Nanobody variants against a tail protein

Target, the tail protein: MAGKNQYDLSNFPYFQYKGRKSNEMGMRILKNMELVVPEPLFNVTDVDGLNRDVVMNRQKYADIDKNFPVRLFKDNEKHIAQSMREVVAWLYSEQEYSPVLFSAYDEYFYKGFPYGGAQALDENVNGLWVDFTIKFKMQPFIFRINGLDERPIRSGQVITNPEEFSSLPIVEFTIPPGSLVDAHFYINGRQFTFDVSSAGTGTFIIDSEDGIAYNKDTMVNVSSDVLITNESYSPFTLDPGRNEINYDGMTNVKITPNWRTLAV

Starting nanobody (numbered sequentially along the chain): DVQLVESGGGLVQPGGSLRLSCVASGFKFSDHSMGWVRQAPGKGLEWVSEINKIYETYYADSVKGRFAISRDNAKNTLYLQMNRLKPEDTAVYYCARGEPRKGKYTYAGQGTQVTVSS

Computed backbone of the complex, before any changes:
């Protein structure tokens, strides 16, 4: 960075969003990350003749807001308003869940985006800095970075979920050329059947979070060819602790675990 | 079908800079790690750089500090900023979907020629 080095931000906590780090954009986070507990979502029903409510657990949590008071320092070669416009373009040009990483909590990443208007809280009279709050809309789960690692899995192998919440894995597998029989995949005995006669051969992806399946090379959607038994709930999950994986009719099976836990 | 279209190569003098681009189509770009591999004349493919779904970046030792990979998911575009180019960087550069660092990738484009010479 050319110009005067007014503030050394390299040793301060930062967030990373869409490939840029807040400290490299001239920002200092002014407070430790606020801890926010996601609200569980459930239905409460009053039933005649019962002296308590009936509670139906939806197995869902609400998104959370994370507020970050920040100080944006003037670039030596730009008016503070120009620096602010660059930050605004970076943070607010798209409203789509994206990875948000925090240097102070670097085992996990959030999925979120900045939203809502930002209003300057304070600014230096000489235009040397401006304070404002960035509000992130965040999904209620955070994800282990090592949960993004694709892992080859042999039939009969156990994969251990280190978190207290079920994760939604990505499963990749290959149906060998010439195969004409259905393939099966099991997590702790919960099964899906892949209709090979309909979907064909090749390499396929099942994305449990998005609830879709597709051919990896052609991108043809094959979600209708993935059949889950009536005794299994969709989507497929890697439950806390031990998950025994079994399969037949497929090769080169790989799992991306997407380990997750409740955000705070 | 997956399509990857590389551009931005050319002839430059040692110490020069180039920015490569790769426009992707036929898949959900934001769901994939992406990277660059290169092939010097008469040699095999060598991975250069990788960027994953959460924007973590990786570089081969030969290019660390000189090259910068980035992605723009809204434009389905991968970039490689190449600075302080050396004659040994001369190669055809290919855009890769997947993890070229780990040898698990697909490339589909014709690549873009980078030539570094006096």
């Amino acid at each position: 960075m050319a110009g005067k080095n007014q503030y050394d931000l390299s040793n301060f906590p930062y967030f990373q969003y869409k490939g840029r780090k807040s400290n490299e954009m001239g920002m200092r986070i002014l407070k430790n990350m606020e801890l926010v507990v996601p609200e569980p979502l459930f239905n409460v029903t009053d039933v005649d003749g019962l002296n308590r409510d009936v509670v139906m657990n939806r197995q869902k949590y609400a998104d959370i807001d994370k507020n970050f008071p920040v100080r944006l320092f003037k670039d030596n070669e730009k008016h503070i308003a120009q620096s602010m416009r660059e930050v605004v373009a970076w943070l607010y040009s798209e409203q789509e869940y994206s990875p948000v990483l925090f240097s102070a909590y670097d085992e996990y990443f959030y999925k979120g985006f900045p939203y809502g208007g930002a209003q300057a809280l304070d600014e230096n009279v000489n235009g040397l800095w401006v304070d404002f709050t960035i509000k992130f809309k965040m999904q209620p789960f955070i994800f282990r970075i090592n949960g993004l690692d694709e892992r080859p899995i042999r039939s009969g192998q156990v994969i251990t979920n280190p978190e207290e919440f079920s994760s939604l894995p990505i499963v990749e597998f290959t149906i060998p050329p010439g195969s004409l029989v259905d393939a099966h995949f099991y997590i702790n005995g919960r099964q899906f059947t892949f209709d090979v006669s309909s979907a064909g051969t090749g390499t396929f992806i099942i994305d449990s979070e998005d609830g879709i399946a597709y051919n990896k090379d052609t991108m043809v959607n094959v979600s209708s060819d993935v059949l889950i038994t009536n005794e299994s709930y969709s989507p497929f999950t890697l439950d806390p602790g031990r998950n025994e994986i079994n399969y037949d009719g497929m090769t080169n099976v790989k799992i991306t675990p997407n380990w997750r836990t409740l955000a705070v | 079908d997956v399509q990857l279209v590389e551009s931005g190569g050319g002839l430059v003098q040692p110490g020069g800079s180039l920015r490569l681009s790769c426009v992707a189509s036929g898949f959900k770009f934001s769901d994939h790690s992406m990277g660059w591999v290169r092939q010097a004349p008469g040699k095999g493919l060598e991975w250069v750089s990788e960027i994953n779904k959460i924007y973590e970046t990786y570089y081969a030792d030969s290019v660390k500090g000189r090259f910068a990979i980035s992605r723009d998911n809204a434009k389905n575009t991968l970039y490689l900023q190449m600075n302080r180019l050396k004659p040994e960087d001369t190669a055809v550069y290919y855009c890769a979907r997947g993890e070229p660092r780990k040898g698990k990738y697909t490339y589909a484009g014709q690549g873009t020629q980078v030539t570094v010479s006096s």

All structures and effects on binding are computational predictions, with no experimental measurements behind them.

The first mutant carried Y55R in the binder and was predicted to impair binding severely relative to the starting design, which served as the template. Y55 had made a backbone hydrogen bond to target Q16 and rested against target K18 and G19. With arginine there, the nanobody could not be placed reliably, so no new contacts could be assigned. Losing the aromatic ring and bringing a positive charge near K18 may both have contributed.

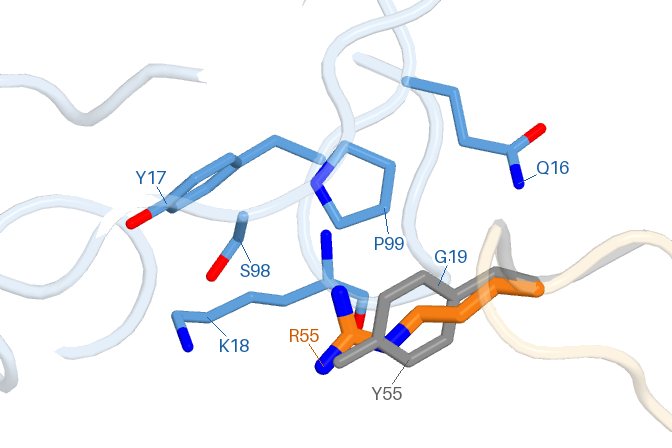
Y55R laid onto the earlier design's pose, with the old side chain in gray, the new one in orange, and target Q16, Y17, K18, G19, S98 and P99 in blue. Only one of the repeated predictions is pictured each time, with dashes for its possible hydrogen bonds; the text follows the consensus of the predictions, so the two can differ.

Y55K, at the same binder position, was far inferior to the template by the score. The tyrosine's contacts with the target loop at Q16, K18 and G19 again gave way to an uncertain binding mode. Lysine and arginine end in differently shaped groups but are both flexible and positive, which suggested that these shared properties were a poor substitute for a flat ring.

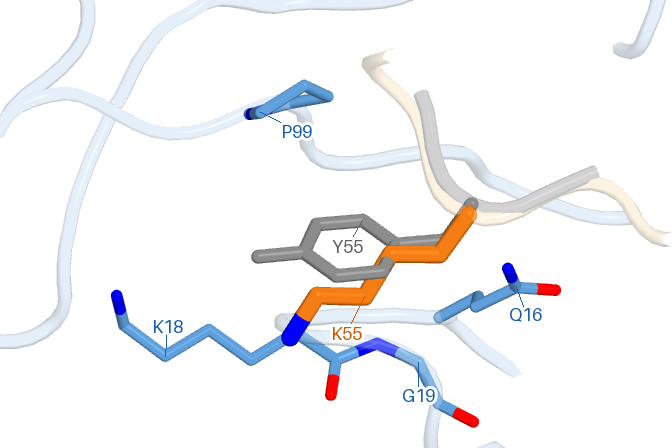
Y55K overlaid on the earlier design's pose, beside target Q16, K18, G19 and P99.

With the binder mutation I54L, the modelled interface deteriorated. I54 had sat against a hydrophobic patch formed by target P99 and F109 from strands, L101 from a loop, and the helical residues I145 and L148. The leucine mutant had no dependable pose. Leucine matches isoleucine in size and is similarly hydrophobic, but branches one carbon farther from the backbone, so the patch appeared sensitive to shape.

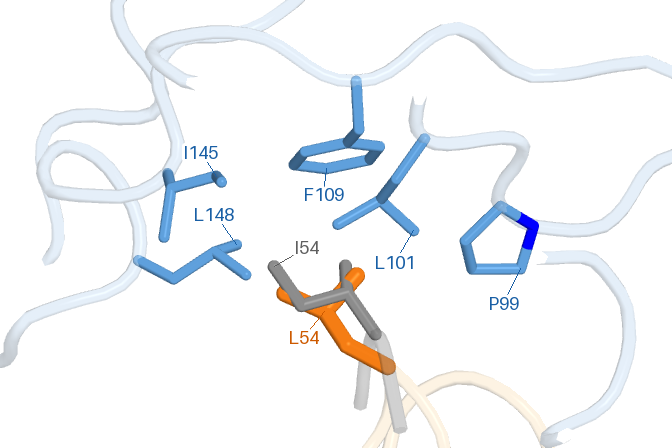
I54L among target P99, L101, F109, I145 and L148.

The charge reversal D31K in the binder was predicted to improve binding. D31 had held its carboxylate close to target D207, in a strand, and D210, in a loop, an arrangement of like charges. K31 formed salt bridges with both, so the gain probably came from turning repulsion into attraction. Nearby, binder K28 also came into contact with target M219. This mutant became the template.

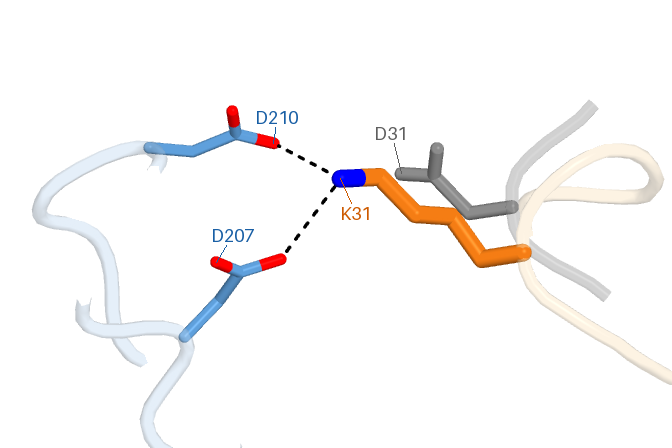
D31K with target D207 and D210.

On the new template, Y55W left predicted binding about the same. Binder Y55 here had its backbone hydrogen bond to target Q16 and lay against target K18, G19 and P99, and tryptophan reproduced all of these contacts. The site seemed to accept another aromatic ring, without needing the tyrosine hydroxyl or rewarding the extra surface. Y55 was retained.

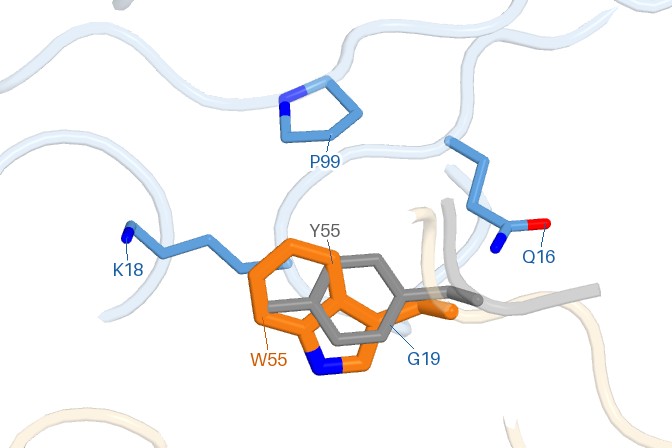
Y55W next to target Q16, K18, G19 and P99.

The binder mutant G26S was level with the template by the score. Glycine had only grazed target loop residues D217 and M219, and serine did the same. At this edge of the interface, a small polar side chain apparently found neither a partner nor an obstacle. The mutation was not carried forward.

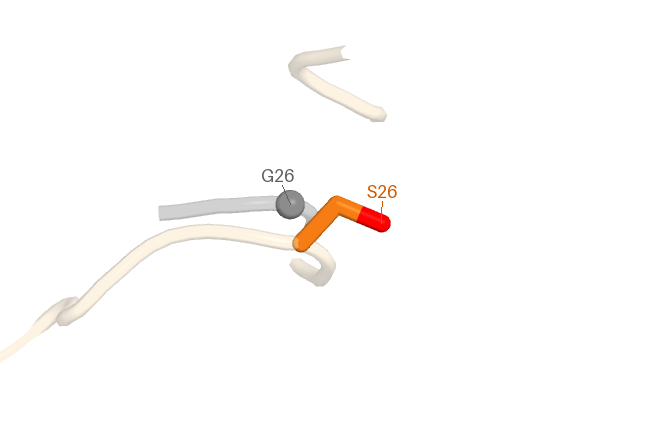
G26S, with no target residue close enough to be drawn.

Shortening a binder side chain through I54A was predicted to impair binding greatly. Isoleucine had reached target P99, L101, F109, I145 and L148, whereas the alanine mutant could not be positioned with confidence. A lone methyl group would presumably leave much of that hydrophobic surface uncovered, implying that the bulk of I54 helped anchor the nanobody.

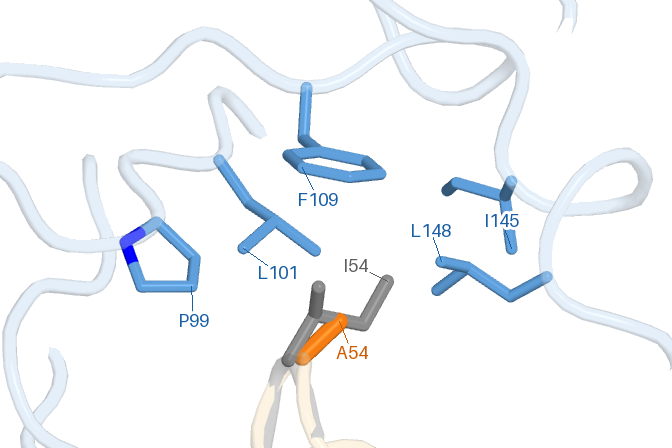
I54A superimposed on the earlier design's pose, with target P99, L101, F109, I145 and L148.

Next came K28F in the binder, and the modelled interface improved. K28 had leaned on target M219. Phenylalanine kept that contact and also reached Y214, on a target strand. An aromatic ring offers a broad nonpolar face to methionine and tyrosine and has no charge to keep hydrated, which plausibly explained its advantage over lysine. The template now carried D31K and K28F.

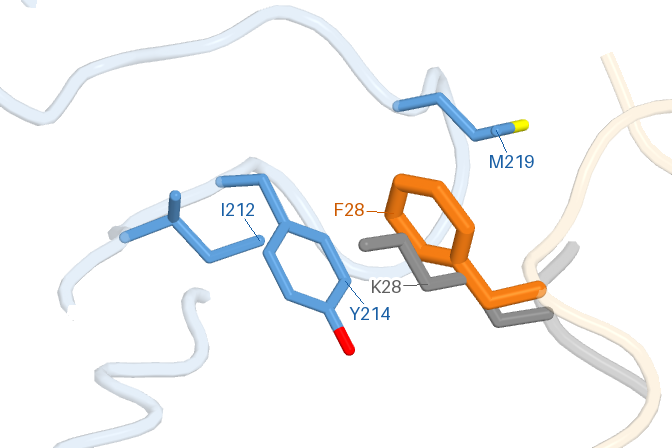
K28F alongside target I212, Y214 and M219.

I54Y gave a mutant far inferior to this template by the score. The fit of binder I54 against target P99, L101, F109, I145 and L148 was replaced by no trustworthy arrangement. The rigid tyrosine ring may have been too large for the space, and its hydroxyl poorly suited to nonpolar neighbours. Together with the alanine result, this pointed to a narrow range of acceptable sizes.

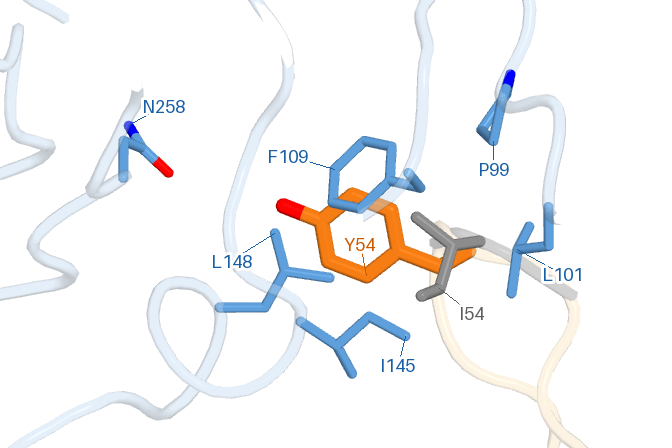
I54Y laid onto the earlier design's pose, amid target P99, L101, F109, I145, L148 and N258.

When the binder received K31Y, the modelled interface deteriorated sharply. K31 had formed salt bridges with target D207 and D210, and the tyrosine mutant's placement was too uncertain to read contacts from. A neutral ring cannot balance those carboxylates, and its bulk may have been a further burden. The result supported the inference that this position benefited from a positive charge, beyond simply avoiding a negative one.

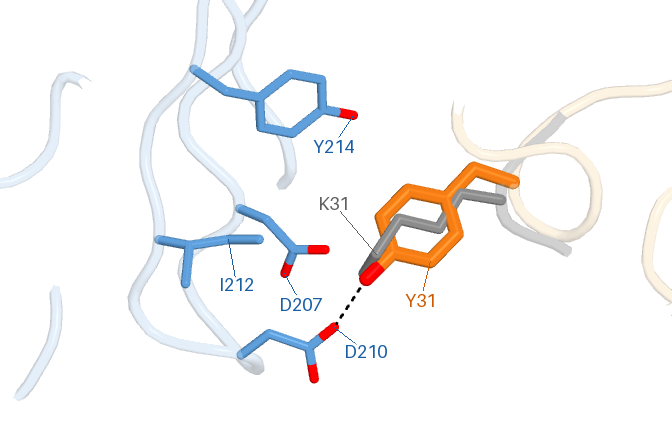
K31Y near target D207, D210, I212 and Y214.

Placing an acid in the binder with Y55D was predicted to impair binding. Aspartate preserved the backbone hydrogen bond to target Q16 and the contact with G19, but lost the tyrosine's packing against target K18 and P99. It formed no salt bridge with K18 despite the opposite charge. Binder E56 gained a contact with target L101, which did not make up the difference. The ring's surface thus seemed more useful here than a complementary charge.

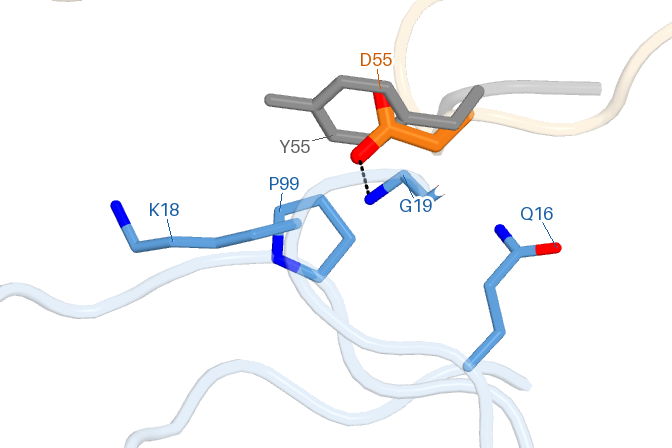
Y55D with target Q16, K18, G19 and P99.

The I54W mutant was far inferior to the template by the score. Where binder I54 had nestled among target P99, L101, F109, I145 and L148, tryptophan yielded no reliable model of the complex. Its indole is largely hydrophobic but much bigger than isoleucine, so crowding was a likely cause, though the uncertain pose could not confirm it.

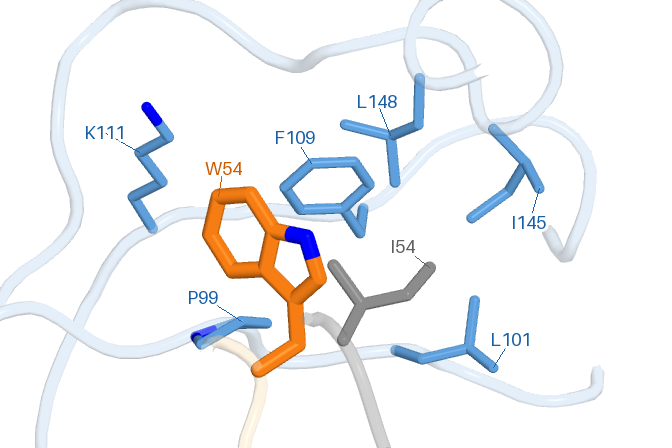
I54W surrounded by target P99, L101, F109, K111, I145 and L148.

Y55R was made again, now in the binder carrying D31K and K28F, and was predicted to impair binding severely. This time the nanobody adopted a different pose. In place of the tyrosine's contacts with target Q16, K18, G19 and P99, arginine lay against target L148 and hydrogen bonded to its backbone. These contacts belonged to a rearranged complex and evidently did not compensate for leaving the original site.

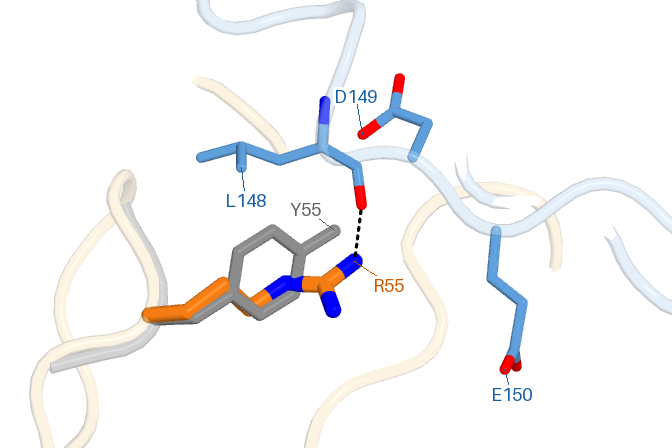
Y55R with the old binder laid onto the new pose, showing target L148, D149 and E150.

With E56V in the binder, the modelled interface neither improved nor deteriorated appreciably. Glutamate had just brushed target I145, and valine made similarly faint contact with target Q16 and L101. Elsewhere, binder V2 settled against target D217 and binder H32 against target K216, with no net benefit. Position 56 appeared peripheral despite following I54 and Y55 in the chain, and the template kept E56.

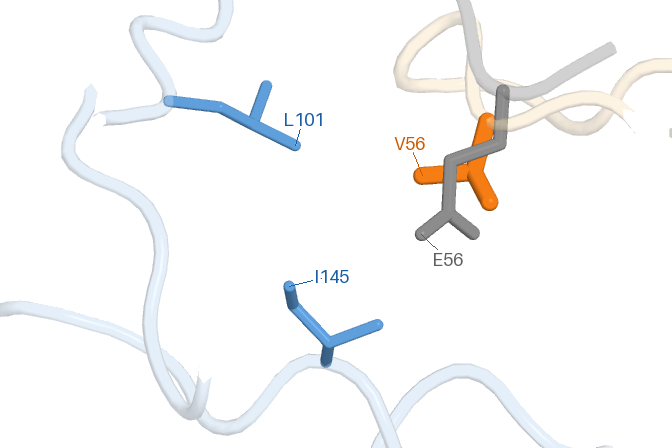
E56V beside target L101 and I145.

The binder mutation T106D proved superior to the template by the score. Threonine had had no persistent contact with the target, while aspartate formed a salt bridge with K216 in a target loop. It also came close to the like charge of target D217, against which binder V2 and Y107 now packed. The salt bridge and added packing presumably outweighed that repulsion. T106D joined D31K and K28F in the template.

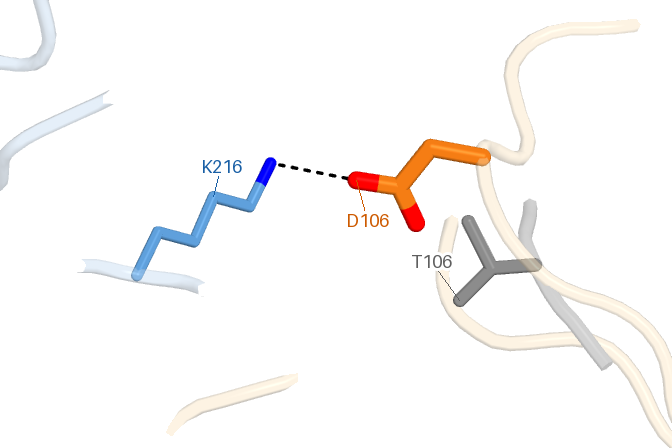
T106D with target K216.

On this template, I54T was predicted to impair binding strongly. Binder T54 made a backbone hydrogen bond to target Q16 and still touched P99 and F109, but lacked the isoleucine's contacts with target L101, I145 and L148. Farther away, binder Y107 gained a hydrogen bond to target D217, while binder V2 lost contact with that residue. Binder R97 lost both its packing against target K216 and its hydrogen bond to the K216 backbone. Threonine branches like isoleucine but is shorter and polar, so branching alone seemed insufficient.

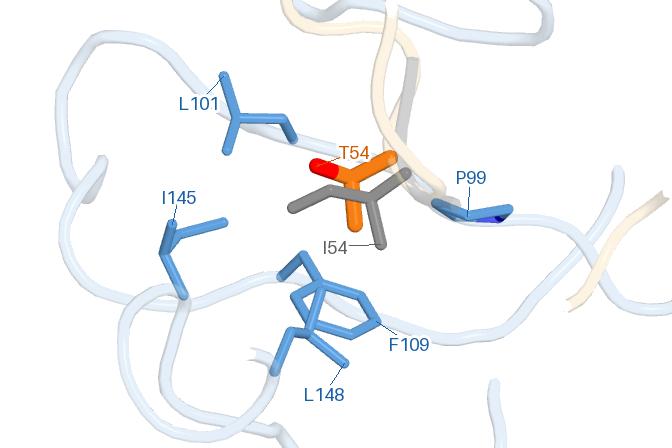
I54T among target P99, L101, F109, I145 and L148.

Y55R was then introduced into the binder carrying D31K, K28F and T106D, and the modelled interface deteriorated greatly. The pose changed again. Tyrosine had engaged target Q16, K18, G19 and P99, whereas arginine rested on target L148 and formed a salt bridge with target D149. Neither that ion pair nor the retained mutations appeared able to offset the loss of the original arrangement, and the template kept Y55.

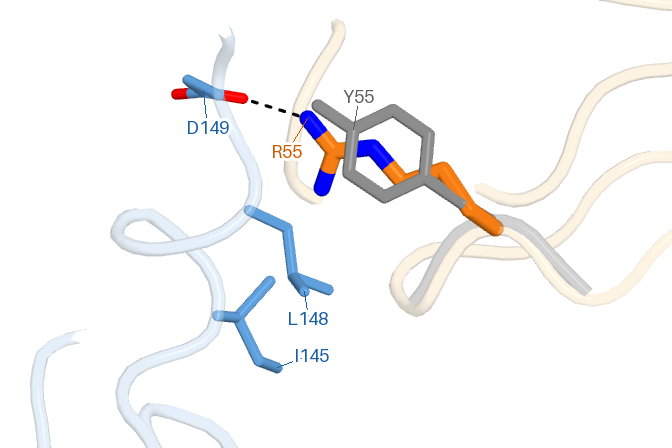
Y55R near target I145, L148 and D149, with the old binder overlaid on the new pose.

The best design of the series carried D31K, K28F and T106D. It was far superior to the starting nanobody by the score, and its interface was predicted with moderate confidence.

Final nanobody: DVQLVESGGGLVQPGGSLRLSCVASGFFFSKHSMGWVRQAPGKGLEWVSEINKIYETYYADSVKGRFAISRDNAKNTLYLQMNRLKPEDTAVYYCARGEPRKGKYDYAGQGTQVTVSS

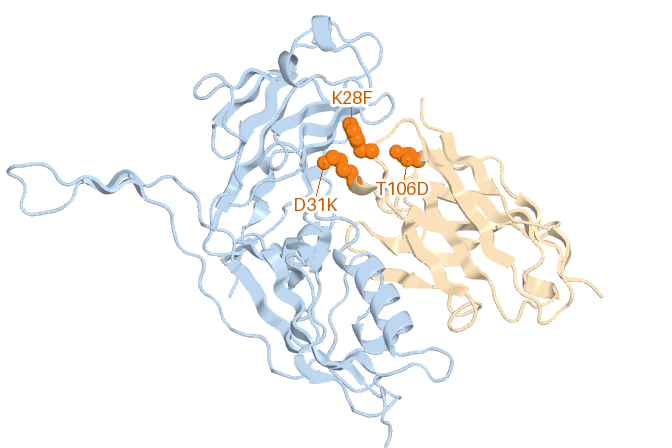
The whole final complex, with the target in pale blue, the binder in pale orange, and the side chains that differ from the start as orange spheres.

Against this target, the predictions favored a binder anchored by positions 54 and 55. Position 54 called for isoleucine on the hydrophobic patch of target P99, L101, F109, I145 and L148. Smaller, polar and aromatic replacements all carried large penalties, and even leucine was inferior. Position 55 called for an aromatic ring, tyrosine or tryptophan, against target K18, G19 and P99, along with a backbone hydrogen bond to Q16. Charge was best avoided there, especially positive charge, as arginine fared poorly on every template that received it.

Around that anchor, the predictions favored matching the target's local chemistry: lysine at binder position 31 for the acidic D207 and D210, phenylalanine at 28 for Y214 and M219, and aspartate at 106 for K216. Binder R97 also engaged that last loop, with a hydrogen bond to the backbone of the like-charged K216 and a salt bridge to target D217, where binder V2 and Y107 packed as well, though none of these three binder residues was varied. The substitutions tried at binder positions 26 and 56 made little difference. The changes to avoid, by these predictions, were aspartate or tyrosine at 31, a charged side chain at 55, and departures from the size and shape of isoleucine at 54.